Side-chain changes in a minibinder against a Big-1 domain-containing protein

The site on this target, a Big-1 domain-containing protein from Planctomycetota, posed a mixed chemical problem. A helical stretch rich in aromatic and aliphatic side chains had to be covered along with strands and loops where nonpolar residues lay among acids and backbone polar groups. All structures and outcomes described here came from model predictions, and none was measured in an experiment.

Target sequence: MKLVNRKSMFFYLMCIGILFMNSCAQTPPYGEAIKIIVTPHKLSICSGSEDTIFVKLLDKEGGPLFGMEVKAVSTSPTVATVTPGALTDATGKATFTVKGISPGATTIVLSVAGQKATMEVIFIEH

Starting sequence of the 66-residue binder: SPPLKFRPIPIRIRNKKGEWITIPFPFPEEPLSLEQAREMLRALRRFLRRNDIDEEDFYRELAKKQ

Folding the sequences together gives this model.
């Protein structure tokens, strides 16, 4: 077993220092989109049911963007509601609960860092 | 602007050479901007590569601590 060495402490201090500098004097990057992956793209639910959707955020190299807030809005909340916000975990994944209210269709709009993705929810009653 | 707050999380992981390493990972206590998240990921990737740590293994171990 090896303890954390001075290289690990150096990484920690560098990471903190870099983030401080960037917080003070940043220019937004041009046109570089994060990759937003929504699973599933379409969900069917029944009355009184809940289901889960996942949002994964990746950079251009496929790396997980963790610690970012993803916001969610249902365009027709009388049809289905959704968790209004969630942070991405260490794998870049944020989890949202969708609850069916009444029959119909709605769109869940997911937004992060000025970018949007959508998925469809269909509420089915027998 | 105020400095970001971090909570050090000890991540114990085995590198590709089979050696155990404990990393005091600085996990953010506040939501990151996109640029902050990109720079943290870039710095992390450089560190993992330099220390022969599998990136997917690291994310898996870090996720266990959340």
């Amino acid at each position: 077993m090896k303890l954390v060495n001075r290289k690990s402490m150096f990484f920690y201090l560098m990471c903190i220092g870099i983030l401080f500098m960037n917080s003070c004097a940043q220019t937004p990057p041009y046109g570089e989109a994060i990759k937003i992956i929504v699973t599933p793209h379409k969900l069917s639910i029944c009355s009184g049911s809940e289901d889960t959707i996942f949002v994964k955020l990746l950079d251009k190299e496929g790396g997980p963007l963790f610690g970012m807030e993803v916001k969610a809005v249902s365009t027709s909340p009388t049809v289905a509601t959704v968790t209004p916000g969630a942070l991405t975990d260490a794998t870049g994944k944020a989890t949202f609960t969708v609850k069916g209210i009444s029959p119909g269709a709605t769109t869940i709009v997911l937004s992060v860092a000025g970018q949007k993705a959508t998925m469809e929810v269909i509420f089915i009653e027998h | 602007s105020p400095p970001l707050k971090f909570r050090p999380i000890p991540i114990r992981i085995r590198n590709k050479k089979g050696e155990w390493i404990t990393i005091p990972f600085p996990f953010p206590e506040e939501p990151l901007s996109l640029e902050q998240a990109r720079e943290m990921l870039r710095a992390l990737r450089r560190f993992l590569r330099r220390n022969d740590i599998d990136e997917e293994d690291f994310y898996r171990e870090l996720a266990k601590k959340q």

In the starting model, the binder's strands lay against the target's helical stretch, while its first helix reached from there to the target's Asp59–Met68 segment. The binder's Leu32 made a backbone-to-backbone hydrogen bond with target Gly67. Each variant was compared with the parent sequence, meaning the best design up to that point. All changes refer to the binder.

The combination of W20F, P26L, A43V and F47M was computed to be strongly unfavorable. In the parent, Pro26 of the second strand rested on target Tyr12 and Cys15, and Phe47 of the first helix on target Phe11, whereas Trp20 and Ala43 only grazed the target. The variant could not be placed reliably. Losing either the rigid proline or the aromatic pairing might have mattered, but the changes were not separated.

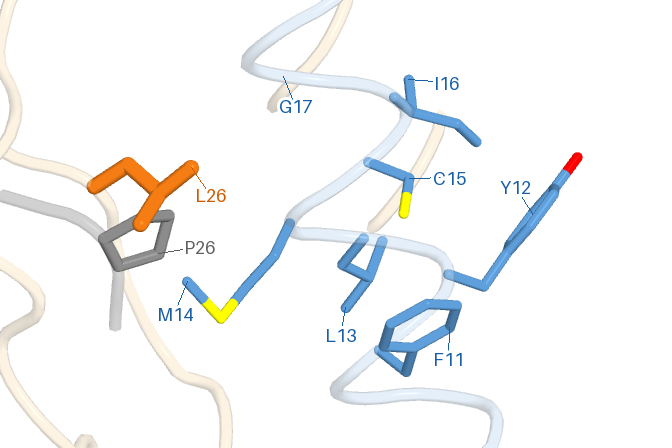
P26L beside target Tyr12 and Cys15, with the old side chain in gray, the new one in orange and target residues in blue. These views use one predicted model apiece and draw its polar contacts as dashes; the text counts only contacts that most of the models share.

Together, L32K, A37V, R45M and Q66M were expected to reduce affinity greatly. The binder's loop residue Leu32 had lain against target Gly67, Ala37 against target Met68 and the terminal Gln66 against target Asp89, while Arg45 had formed salt bridges with target Asp59 and Glu61. Charge and bulk thus shifted at several places at once, and no dependable model of the complex remained to distinguish their effects.

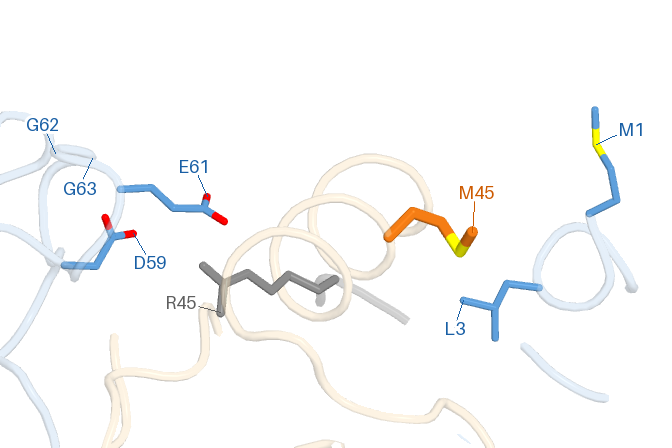
R45M near target Asp59 and Glu61.

I23Q, in the second strand, was computed to be highly unfavorable. Ile23 had no persistent contact with the target, so the contacts did not explain why the binding mode became uncertain. Isoleucine suits strands, and a polar replacement may have weakened the binder's own structure.

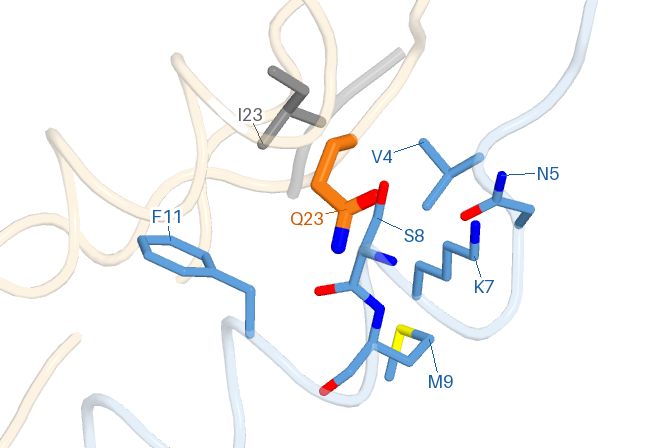
I23Q near target Ser8 and Phe11, with the variant overlaid on the parent's pose.

With A43P, a large reduction in affinity was expected. Ala43 only brushed target Phe11, yet the variant had no well-defined position on the target. Proline lacks the amide hydrogen needed within a helix, and it probably distorted the first helix, which carried much of the interface.

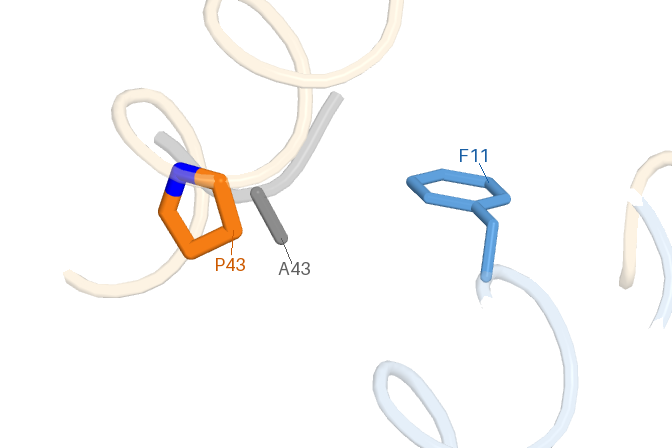
A43P beside target Phe11, with the variant overlaid on the parent's pose.

R45H was computed to be roughly neutral and was not retained. The shorter, mostly uncharged histidine gave up the salt bridges to target Asp59 and Glu61 and found no lasting contact in their place. Those ion pairs apparently contributed little net benefit, perhaps because water competed for the charges.

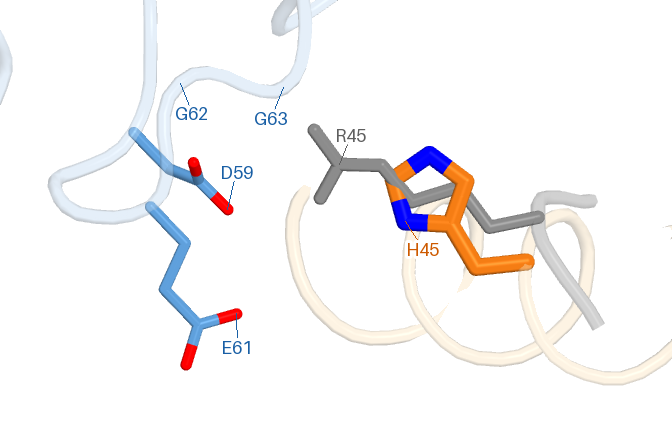
R45H near target Asp59 and Glu61.

Y59F, in the second helix, was expected to reduce affinity sharply. The binder's Tyr59 had packed against target Pro64, and the variant gave no trustworthy arrangement of the complex. Phenylalanine keeps the ring and removes only the hydroxyl, so that packing contact did not account for the result in this background.

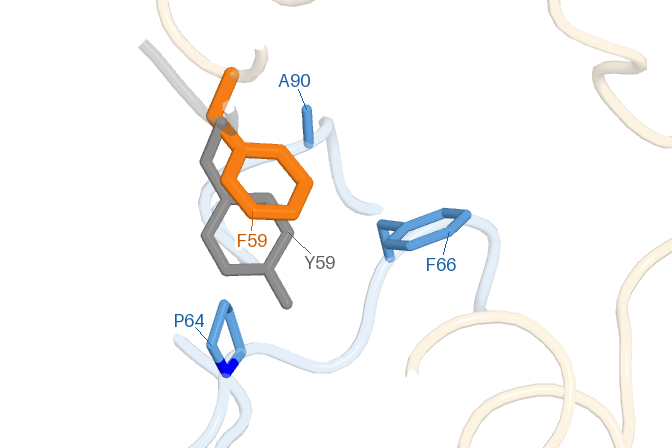
Y59F near target Pro64 and Phe66.

For A37I, the computed effect was very unfavorable. Ala37 in the first helix sat against target Met68, and with isoleucine there the binding mode was unresolved. The earlier variant containing valine at this position had fared similarly, which suggested too little room for a branched side chain.

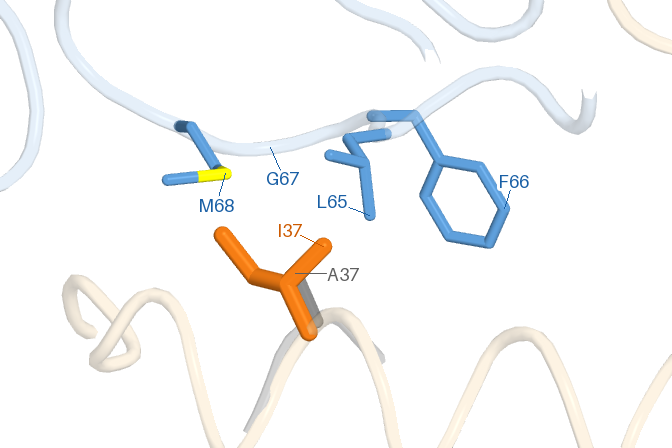
A37I beside target Phe66 and Met68, with the variant overlaid on the parent's pose.

A variant carrying F6L, E30Y, P31A and F47L was expected to reduce affinity substantially. Phe6 of the first strand had covered target Ile16 and Leu19, and Phe47 had met target Phe11. In the binder's loop, Pro31 had rested on target Leu87, and Glu30 had scarcely reached target Gly67. Smaller side chains may have left these nonpolar patches poorly covered, but without a reliable model no single change could be blamed.

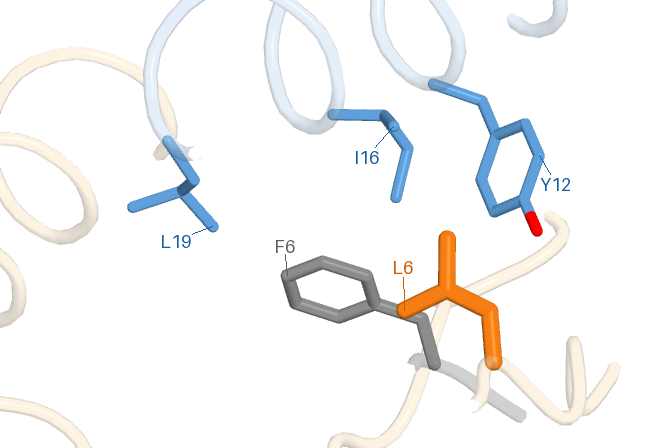
F6L near target Ile16 and Leu19, with the variant overlaid on the parent's pose.

T22D was expected to enhance affinity. Thr22 in the second strand had made only glancing contact with target Lys2 and Ser8, whereas Asp22 formed a hydrogen bond from its backbone to that serine. Elsewhere, the binder's Gln36 gained a hydrogen bond to the backbone of target Leu19, and Met40 gained packing on target Ile18. Because the new bond at position 22 used the main chain, the aspartate may have helped indirectly, by reseating the strand. The change entered the parent sequence.

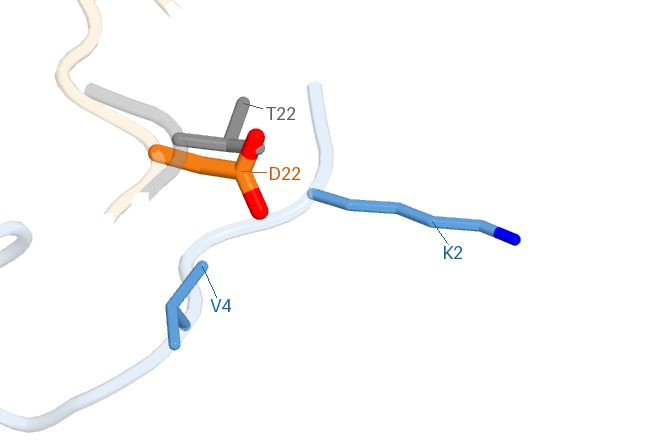
T22D near target Lys2 and Val4.

F6Y, D22A, E30M and L32K in combination were computed to be strongly unfavorable. Phe6 had contacted target Tyr12, Ile16 and Leu19, Asp22 had bonded to target Ser8, and Leu32 had packed on target Phe66 and Gly67, while Glu30 was marginal. The variant could not be positioned with confidence. A hydroxyl at position 6 and a charge at position 32 both put polarity into nonpolar contacts, a plausible but unisolated cause.

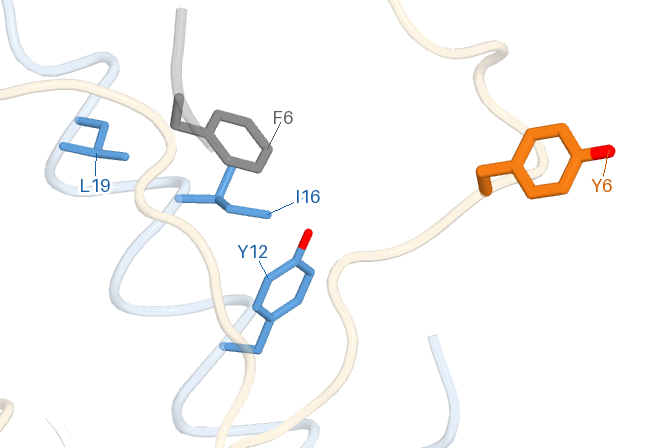
F6Y near target Tyr12, Ile16 and Leu19, with the variant overlaid on the parent's pose.

A large enhancement of affinity was expected from F27Y. Phe27 in the second strand had packed on target Phe66, Asp89 and Ala90. Tyr27 lay against target Gly67, Thr88, Asp89 and Ala90 and made a hydrogen bond to the backbone of Thr88. Tyrosine likely suited this spot because it offered both a ring for packing and a polar tip for the target's main chain. Although the binder's Pro24 left target Tyr12 and its Pro31 left target Glu69, the variant became the parent sequence.

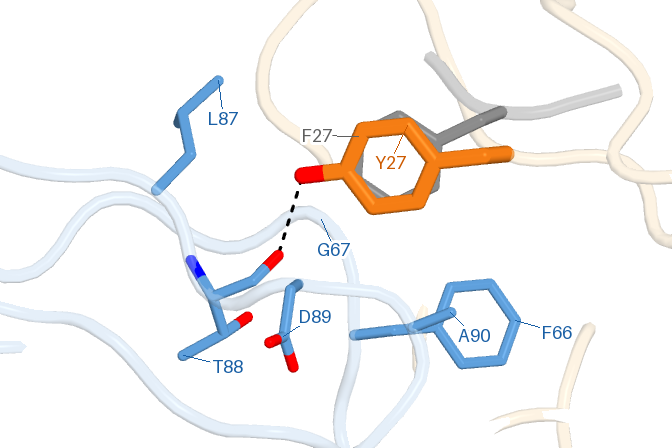
F27Y among target Gly67, Thr88, Asp89 and Ala90.

R38L, in the first helix, was computed to be markedly unfavorable. In this parent, Arg38 only skimmed target Glu32, Ile34 and Leu65. Leucine did pack on Leu65, but the binder shifted, and its Phe25, Tyr27 and Pro28 lost contact with target Ala90, Gly67 and Phe66, respectively. A local hydrophobic gain seemed to have been outweighed by losses around the second strand.

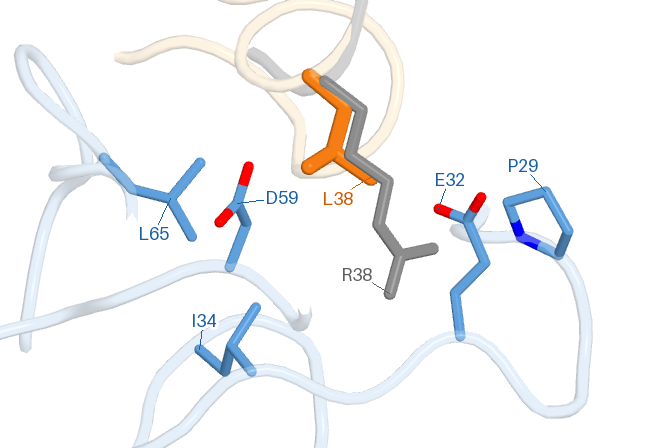
R38L near target Glu32, Ile34 and Leu65.

The set P8D, I9V, N51F and Y59F was expected to reduce affinity severely. Pro8 of the first strand had packed on target Met1 and Tyr59 on target Pro64, while Ile9 and Asn51 had been barely in reach of target Ala90 and Lys7, respectively. No credible binding mode emerged. Y59F had already been costly alone, but its share here was unknown.

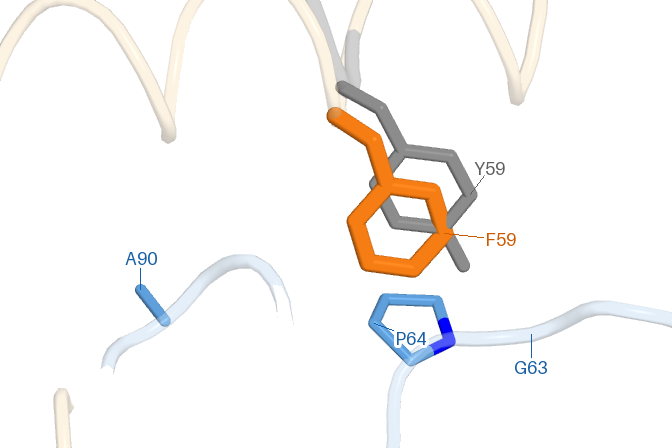
Y59F near target Pro64, with the variant overlaid on the parent's pose.

P24N was computed to be very unfavorable. Pro24 in the second strand had packed on target Leu3, whereas Asn24 lay on target Val4 and hydrogen-bonded through its backbone to target Ser8. The binder moved, Phe25 left target Ala90, and Tyr27 lost both its packing on target Gly67 and its bond to target Thr88. In this background, the new contacts evidently did not compensate for the rearrangement.

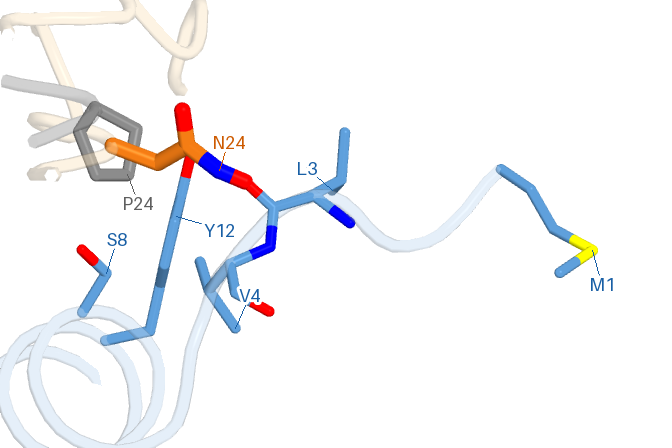
P24N near target Leu3, Val4 and Ser8.

Combining P24N, E39L, L44A and Y59F was expected to enhance affinity. In the first helix, Glu39 had lain against target Ile18 and Met21, and Leu39 now packed on target Phe20 and Met21, a better chemical match for a nonpolar surface. Ala44 gave up the leucine's contact with target Phe11, and Asn24 exchanged packing on target Leu3 for a light touch on target Phe10. The binder's Phe59 kept target Pro64 and added target Phe66. The binder shifted, and Phe25 and Tyr27 suffered the same losses as with P24N alone, so those losses were not necessarily decisive. Since P24N and Y59F had each been unfavorable singly, their effects appeared to depend on context, and no individual change could be credited. All four passed into the parent sequence.

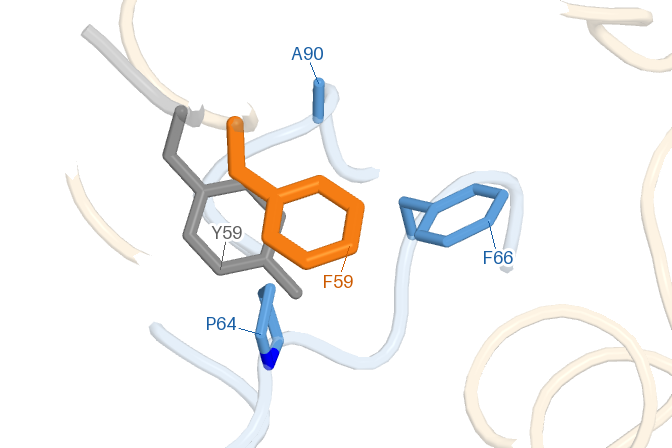
Y59F beside target Pro64 and Phe66, with the previous binder overlaid on the new pose.

L41R was computed to be highly unfavorable. Leu41 in the first helix had packed on target Asp59, Gly63 and Pro64, and arginine kept only the glycine and proline, forming no salt bridge despite the nearby acids. The binder shifted, separating its Arg45 from target Asp59 and its Phe59 from target Pro64. New contacts of binder Phe6, Asp22 and Ile23 with target Leu19, Ser8 and Phe11, respectively, did not make up for this. The position appeared to need a compact nonpolar group.

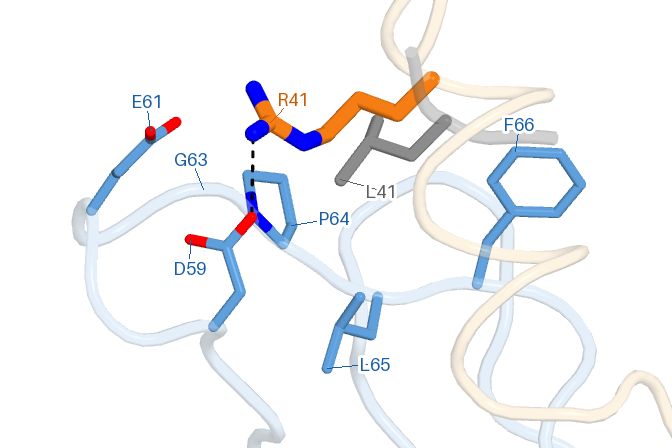
L41R near target Asp59, Gly63 and Pro64.

D52N, in the loop between the binder's helices, was expected to reduce affinity. Neither residue made steady contact with the target. The binder nevertheless moved, bringing its Pro3 onto target Phe20 and its Phe25 onto target Phe11, and restoring the bond from Tyr27 to the backbone of target Thr88. These gains left the decline unexplained.

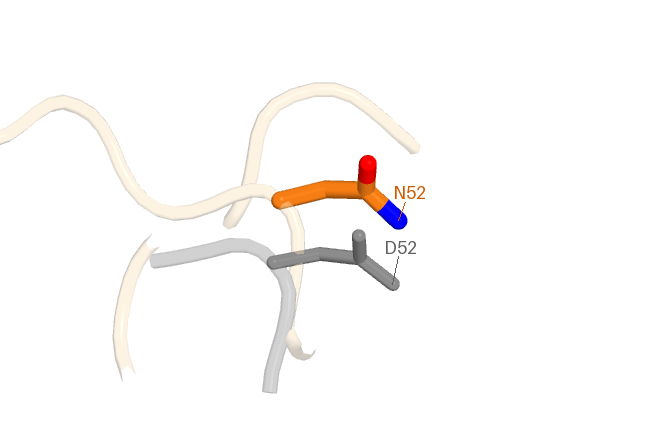
D52N, with no target residue close enough to be drawn.

The best design therefore carried T22D, P24N, F27Y, E39L, L44A and Y59F. It was expected to enhance affinity greatly relative to the starting design, and its interface was predicted with confidence.

Final sequence: SPPLKFRPIPIRIRNKKGEWIDINFPYPEEPLSLEQARLMLRAARRFLRRNDIDEEDFFRELAKKQ

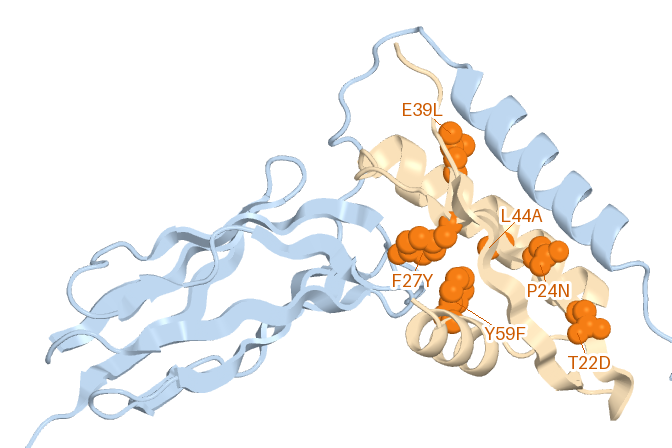
The whole final complex, with the target in pale blue, the binder in pale orange and side chains that differ from the start as orange spheres.

Overall, the predictions favored a largely nonpolar interface centered on target Pro64, Phe66 and Met68. In the final model, the binder's Phe25, Tyr27, Met40 and Phe59 gathered around target Phe66, its Leu41 and Phe59 covered target Pro64, and its Leu34 and Ala37 met target Met68. Binder Pro26, Leu39 and Phe47 covered the target's helical stretch, and binder Pro31 rested on target Leu87. Polar support came from the backbone pairing of binder Leu32 with target Gly67, from binder Arg38 at target Glu32, and from binder Gln66 at the backbone of target Ala90. The salt bridges of Arg45 persisted, though they had been dispensable in the starting design.

The predictions favored a small side chain at binder position 37, arginine over leucine at 38, leucine over arginine at 41, and aspartate at 22 and 52. They also favored tyrosine at 27, although its hydrogen bond was absent from the final model. They disfavored proline at 43 within the helix and glutamine in place of Ile23. Asn24 and Phe59 were favored only together and in the company of Leu39 and Ala44, so the predictions supported keeping those changes as a set.